The starting design is a nanobody directed at a YdhR family protein from Gammaproteobacteria.

Target sequence: MMELHSEWVEIMHIQVVTFSSDISRDDYEAMVLEGAPVWAAVPSLIIKHFVYNFEEHKFGGIYLWEDEESMQEYCKSDLFKSVIEHPAFSDHKSQIFEVHELGRIMQENK

Starting nanobody: QVQLVETGGGLVQPGGSLRLSCTASGFTGTPNFNTWYRQAPGKQRELVAVIFVKSGKRNYTDSVRGRFTISRDNTKNMVYLQMNSLKPEDTAVYYCNVGWGGSWGQGTQVTVSS

Predicted starting complex, target first:
């Protein structure tokens, strides 16, 4: 007979980091190519989107984290410091959102 | 596996110059961009210069812009940092890397003192 246990569900967090830049398409691609394996190794990062809008000169990353603690550890890291202080970018902005536990929609089995 | 070796550090007076070199041991192919970082005693490592391999574009943090020049010899996969008009606040261990990092060499000490 299986016992029922009370479990904690960590609240997922979305981190939106943006910058202004006159970086070229080729140079931004270079950043993405070098970055993908590095961010793939970051603990408890579910997904990172490298995002861009060349027309508005806006670039950044959108991160989905398993929990707040892991996101906060990343924000203290040398890796994140390199991002927000990167000399190709200016005007860094960061926004954090908690993800509502009830509203995740995954379109599988279509 | 890539190992990074930084050379060219030393003791210089304020206003002096140094040229740092970075070599990779082993076969690495061509990176997409190269970086120089530095770490002063008791401080977090910070990025100071970037060169994009394809475009040749270079970027610098404000603290070194106009004084430091990153360059690259594409035929030898060597990266350099020319440091001019050195100040005491430039005292640090300097590290090169490929892109955002991954593994680090031992670095090379730069000390600017009168």
């Amino acid at each position: 007979m299986m016992e029922l246990h009370s479990e904690w569900v960590e609240i997922m967090h979305i981190q939106v980091v943006t910058f202004s830049s006159d970086i070229s398409r080729d140079d931004y691609e270079a950043m993405v190519l070098e970055g993908a394996p590095v961010w793939a190794a970051v603990p408890s990062l579910i997904i990172k989107h490298f995002v861009y809008n060349f027309e508005e000169h806006k670039f950044g990353g959108i991160y989905l984290w398993e929990d707040e603690e892991s996101m906060q550890e990343y924000c203290k890291s040398d890796l994140f410091k390199s991002v927000i202080e990167h000399p190709a970018f200016s005007d860094h902005k960061s926004q954090i959102f908690e993800v509502h536990e009830l509203g995740r929609i995954m379109q599988e089995n279509k | 596996q890539v190992q990074l070796v930084e050379t060219g550090g030393g003791l210089v007076q304020p206003g002096g110059s140094l040229r740092l070199s970075c070599t990779a041991s082993g076969f690495t192919g061509t990176p997409n961009f190269n970086t120089w970082y530095r770490q002063a005693p008791g401080k977090q490592r910070e990025l100071v210069a970037v060169i994009f391999v394809k475009s040749g574009k270079r970027n610098y943090t404000d603290s070194v812009r106009g004084r430091f020049t990153i360059s690259r010899d594409n035929t030898k996969n060597m990266v350099y940092l020319q440091m001019n008009s050195l100040k005491p606040e430039d005292t640090a261990v300097y590290y090169c890397n490929v892109g955002w990092g991954g593994s680090w060499g031992q670095g090379t000490q730069v000390t600017v003192s009168s």

All structures and binding changes here come from computer modelling, with nothing measured. Numbering runs sequentially along each chain and follows no antibody scheme.

The nanobody sits against a mostly helical surface. Its CDR3 residue Trp100 nestles among target side chains including Met31, Val38, Trp39, Val83 and His86. In CDR1, Asn32 and Phe33 meet the target's Ala30 and Glu34. In CDR2, Phe52 covers target Asp27, Ala30 and Met31, while Lys54 forms a salt bridge with target Asp26. Framework residues Gln44 and Leu47 reach target Asp78 and Pro87, respectively. Each mutant is built on the working design, the best so far, and compared with it.

## Mutant 1: F52L

In the model, does F52L tighten or loosen the complex? It loosens it greatly. The CDR2 phenylalanine lies against target Asp27, Ala30 and Met31, and with leucine no reliable pose emerges. A smaller, branched side chain probably cannot replace the flat ring.

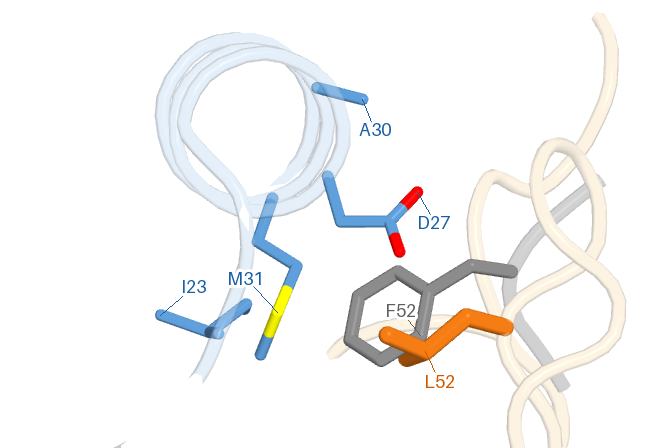
F52L near Ile23, Asp27, Ala30 and Met31, with the old side chain gray, the new one orange and target residues blue. Only one of the repeated predictions is pictured each time, with dashes for its possible hydrogen bonds; the text goes by what most predictions agree on, which may be fewer bonds.

## Mutant 2: K57N

Is K57N likely to strengthen binding? Yes, likely. The CDR2 lysine only grazes target Asp27, whereas the shorter asparagine hydrogen-bonds to it. That bond may help, though such polar contacts can depend on their setting. This mutant becomes the working design.

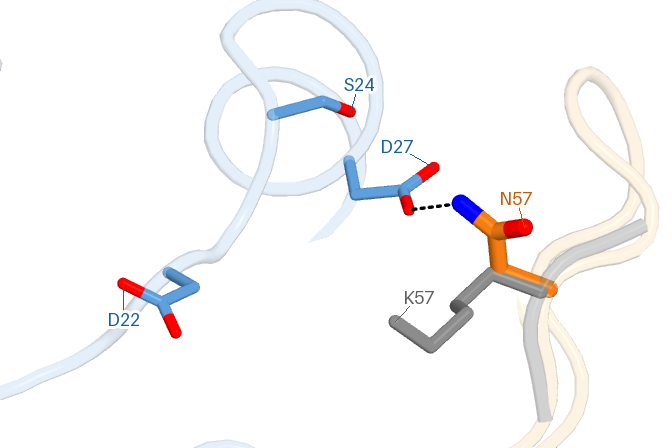
K57N beside target Asp22, Ser24 and Asp27.

## Mutant 3: F52W

Where does F52W stand against the working design in predicted binding? Behind it. Tryptophan keeps phenylalanine's partners and adds target Ile23 and His86, so the contacts do not explain the decline. With leucine also losing, the site may favor phenylalanine's particular size.

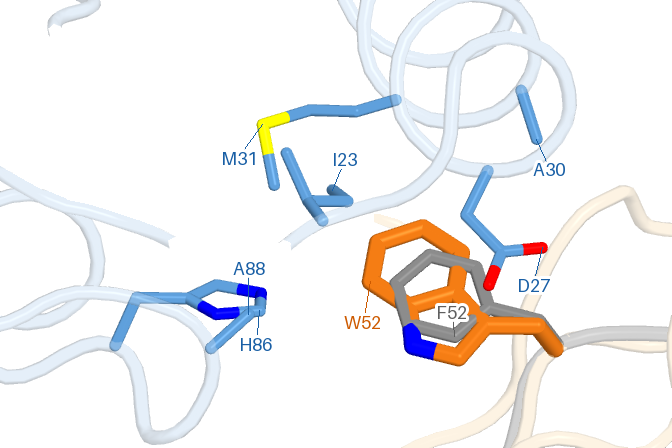
F52W among target Ile23, Asp27, Ala30, Met31, His86 and Ala88.

## Mutant 4: N32F and W100K

Do N32F and W100K leave predicted affinity intact? No, it drops sharply, and the model finds no dependable pose. Phenylalanine cannot make Asn32's side-chain hydrogen bond to target Glu34, and lysine brings a charge to Trp100's largely hydrophobic pocket. Either could be responsible.

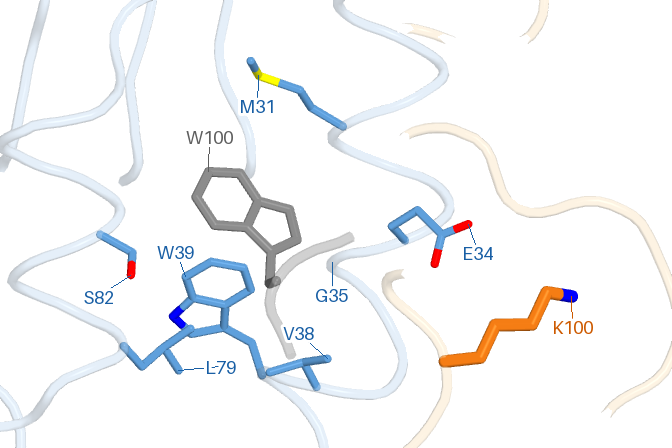
W100K, laid onto the earlier design's pose, near target Met31, Val38 and Trp39.

## Mutant 5: G99F

Does G99F tighten or loosen the modelled complex? It loosens it considerably. The CDR3 glycine just brushes target Glu34, while phenylalanine reaches Met31, His86 and Phe89. However, the binder's Asn32 loses target Ala30, Leu33 and its backbone bond to Glu34, suggesting that the added bulk displaces CDR1.

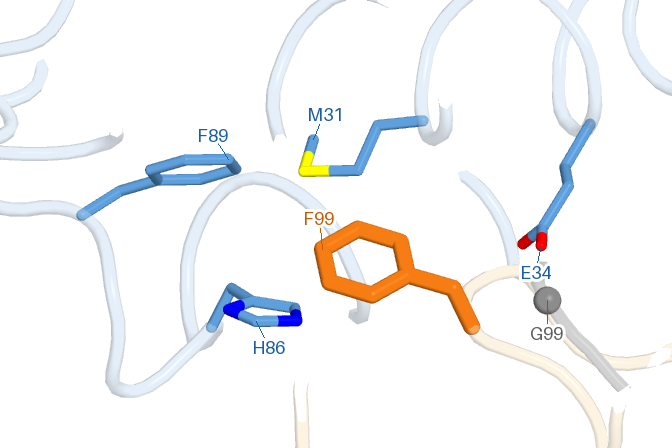
G99F with target Met31, Glu34, His86 and Phe89.

## Mutant 6: K54T

Is K54T likely to improve binding? No, it probably weakens it a great deal. Lysine pairs with target Asp26, but short, neutral threonine makes no lasting contact. Losing that salt bridge is the likely cause.

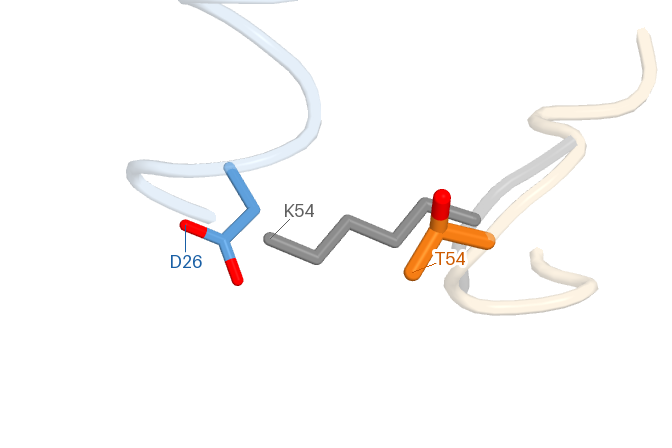
K54T beside target Asp26.

## Mutant 7: F33L and F52W

Where do F33L and F52W place predicted binding? Far behind the working design. The pose shifts: Leu33 of the binder keeps target Met31 but trades Ala30 and Glu34 for His86, and Trp52 also leaves Ala30. F52W alone costs less, so F33L seems to add to the harm in this pairing.

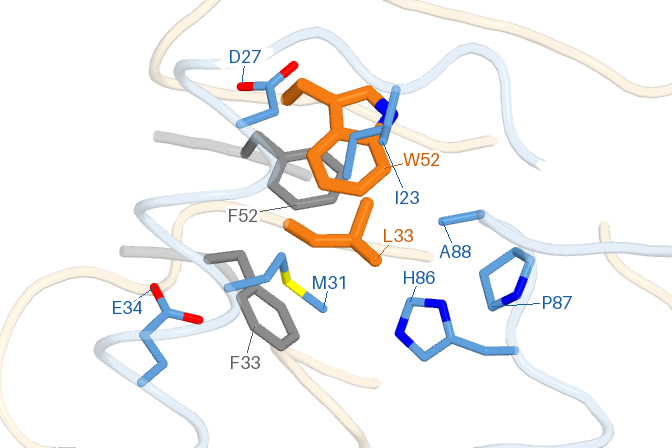
F33L and F52W near target Ile23, Asp27, Met31, His86 and Ala88.

## Mutant 8: N59D and V98T

Is predicted affinity intact after N59D and V98T? Yes, it is about the same. In CDR2, aspartate keeps target Pro87 but lets go of Ala88; in CDR3, threonine skims target Glu34 just as valine does. These similarly sized replacements appear tolerated, but neither is carried forward.

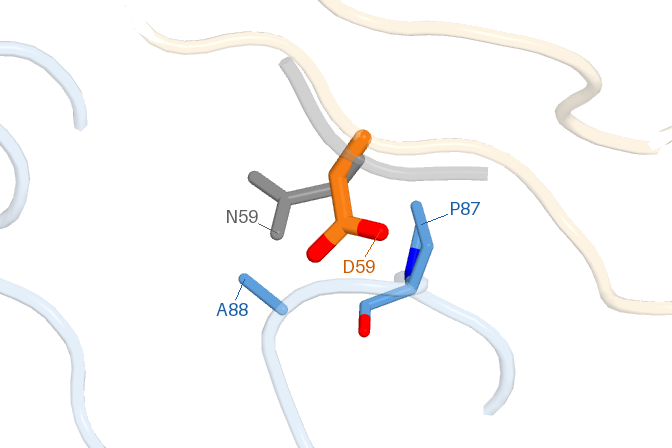
N59D beside target Pro87 and Ala88.

## Mutant 9: F33M and W100Y

Do F33M and W100Y tighten or loosen the computed complex? They loosen it. Of Phe33's target partners, methionine retains only Met31. Tyrosine preserves Trp100's hydrogen bond to the Met31 backbone and gains target Leu79, but loses Ser82, Val83 and His86. Reduced coverage at either position could explain the result.

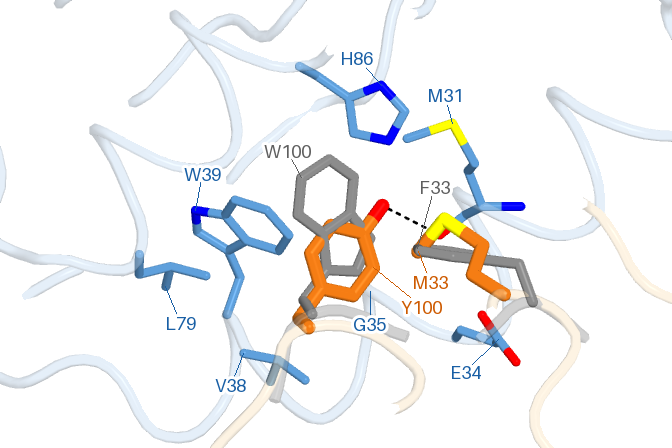
F33M and W100Y near target Met31, Glu34, Val38, Trp39, Leu79 and His86.

## Mutant 10: P31N and N32G

Are P31N and N32G likely to strengthen binding? No, they probably weaken it. Asparagine, like the proline it replaces, hardly meets target Glu34. Gly32 keeps the backbone bond to Glu34 but gives up the side-chain bond and contact with target Ala30 and Leu33. That loss is a plausible cause, as is added flexibility in CDR1.

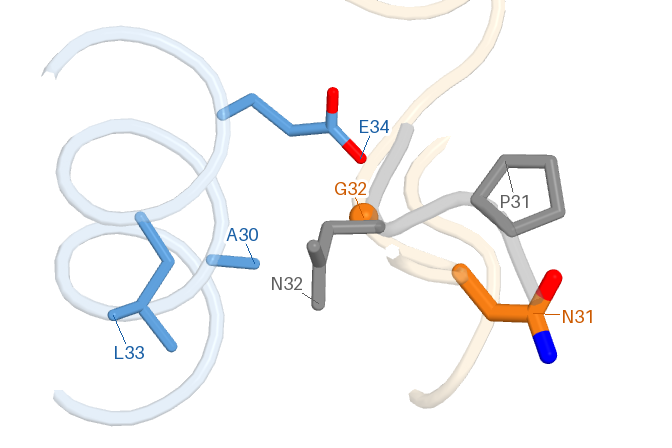
P31N and N32G beside target Ala30, Leu33 and Glu34.

## Mutant 11: F52L and N59R

How does modelled binding with F52L and N59R compare with the working design? It falls far behind, with no trustworthy pose. F52L has the same effect alone, so arginine, replacing the asparagine beside target Pro87 and Ala88, offers no rescue. Its own effect remains unknown.

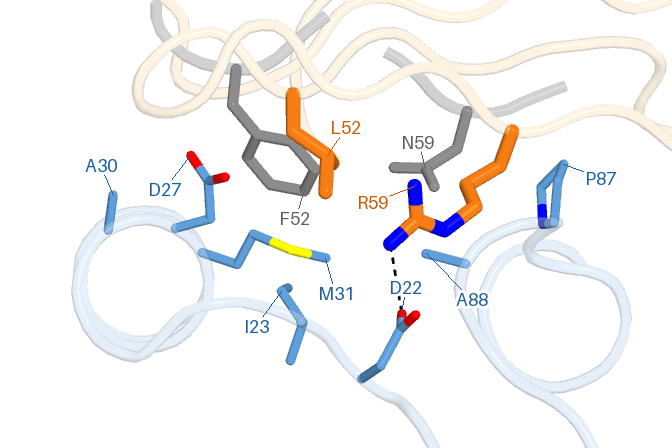
F52L and N59R near target Asp27, Ala30, Met31, Pro87 and Ala88.

## Mutant 12: K54M

Does K54M preserve predicted affinity? No, it drops steeply. Methionine is nearly as long as lysine but uncharged, and it fails to hold target Asp26. Together with the threonine result, this points to the positive charge as what matters.

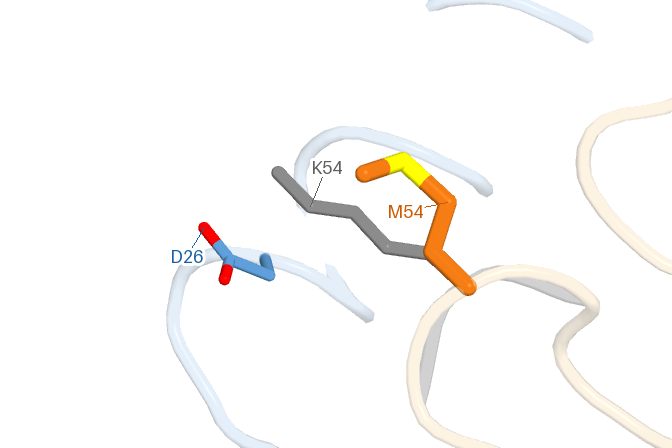
K54M beside target Asp26.

## Mutant 13: N32R and N59H

In the model, do N32R and N59H tighten or loosen the complex? They tighten it. Arg32 keeps asparagine's contacts with target Ala30, Leu33 and Glu34, and turns the side-chain hydrogen bond to Glu34 into a salt bridge. His59 still rests against target Pro87 and Ala88. The charge pair is an appealing explanation, but the two substitutions are not separated here. Both enter the working design.

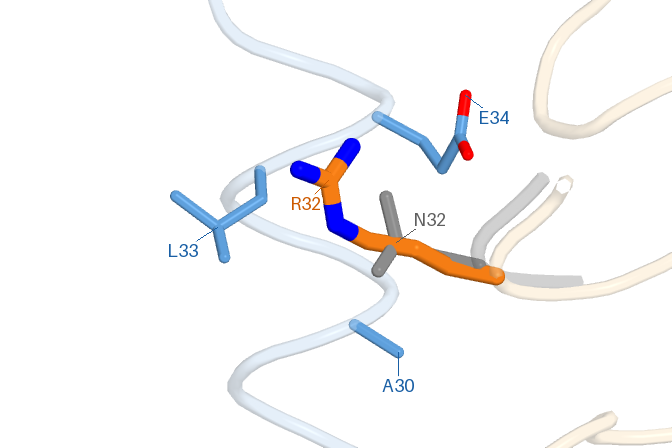
N32R beside target Ala30, Leu33 and Glu34.

## Mutant 14: G102Q

Is G102Q likely to strengthen binding? Yes, it probably does. The CDR3 glycine has no stable partner, whereas glutamine reaches target Leu79, at the edge of Trp100's pocket. Covering more of this hydrophobic surface may explain the gain. Gln102 joins the working design.

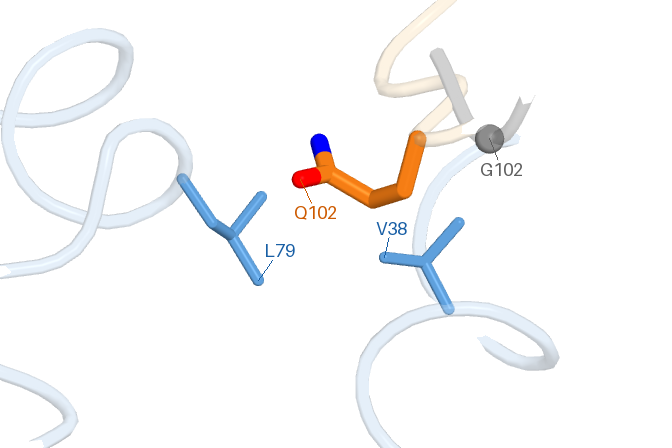
G102Q near target Val38 and Leu79.

## Mutant 15: N57K

Where does N57K stand in predicted binding? Level with the working design. Restoring lysine reduces the hydrogen bond with target Asp27 to a glancing contact. Asparagine's earlier advantage does not show here, perhaps because the newer substitutions make that bond less important. Asn57 stays.

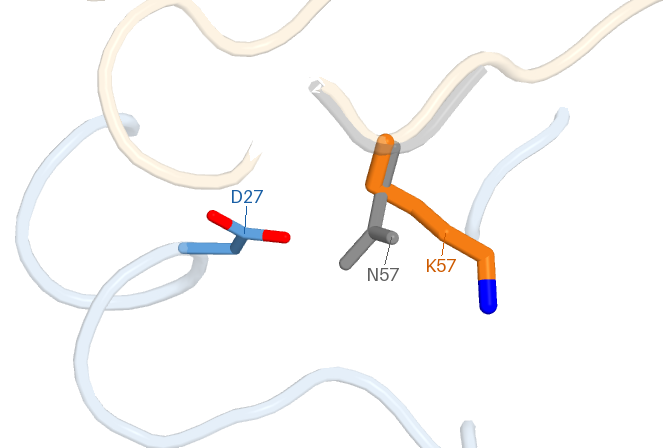
N57K beside target Asp27.

## Mutant 16: R32G

Does R32G leave computed affinity intact? No, it drops. The backbone bond to target Glu34 survives, but the salt bridge and the contacts with target Ala30 and Leu33 disappear. Made alone, this substitution indicates that the side chain contributes, although it cannot separate charge from packing.

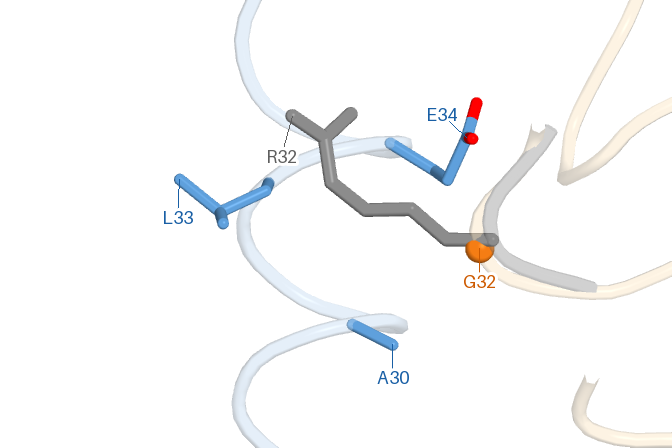
R32G beside target Ala30, Leu33 and Glu34.

## Mutant 17: F33D

Does F33D tighten or loosen the predicted complex? It loosens it. The ring lying against target Ala30, Met31 and Glu34 gives way to a negative charge close to Glu34. Lost packing and repulsion probably both count.

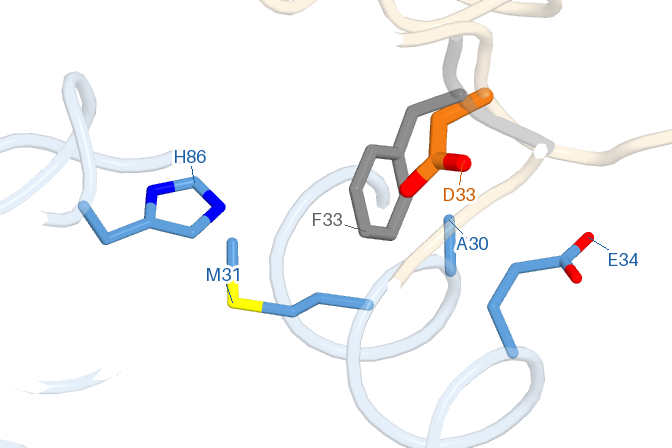
F33D near target Ala30, Met31, Glu34 and His86.

## Mutant 18: P31K and N57L

Are P31K and N57L likely to strengthen binding? No, they probably weaken it. Lys31 gains a salt bridge with target Glu34, while Leu57 loses the hydrogen bond to target Asp27. Since lysine at 57 loses that bond without cost, the contacts are an incomplete explanation. Removing a loop-stiffening proline or placing leucine beside an acid might be to blame.

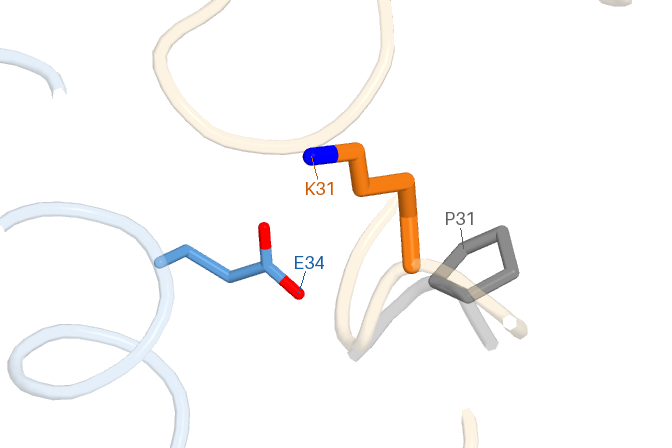
P31K beside target Glu34.

## The final design

The best design is mutant 14, which carries N32R, K57N, N59H and G102Q. Its interface is confidently modelled, and its predicted binding is far better than the starting nanobody's.

Final nanobody: QVQLVETGGGLVQPGGSLRLSCTASGFTGTPRFNTWYRQAPGKQRELVAVIFVKSGNRHYTDSVRGRFTISRDNTKNMVYLQMNSLKPEDTAVYYCNVGWGQSWGQGTQVTVSS

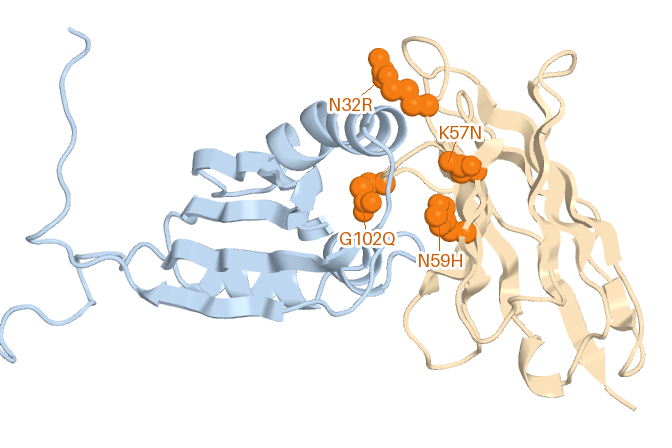
The whole final complex, with the target pale blue, the binder pale orange and side chains that differ from the start as orange spheres.

## What this target wants

The predictions favor an aromatic center flanked by positive charges. Phe52 and Phe33 of the binder cover the target's Ala30 and Met31, while Trp100 fills the pocket around target Val38 and Trp39, though it is only ever changed alongside another residue. Lys54 supplies the charge for target Asp26, and Arg32 suits target Glu34.

At the margins, the model favors glutamine at binder position 102, reaching target Leu79. Asparagine at 57 helps in one setting and is dispensable in another, and position 59 appears to accept several polar side chains.

The predictions argue against leucine or tryptophan at binder position 52, a neutral residue at 54, an acid at 33, glycine at 32 and a bulky ring at 99. Extra contacts alone are a poor guide, since several mutants gain them and still lose predicted affinity.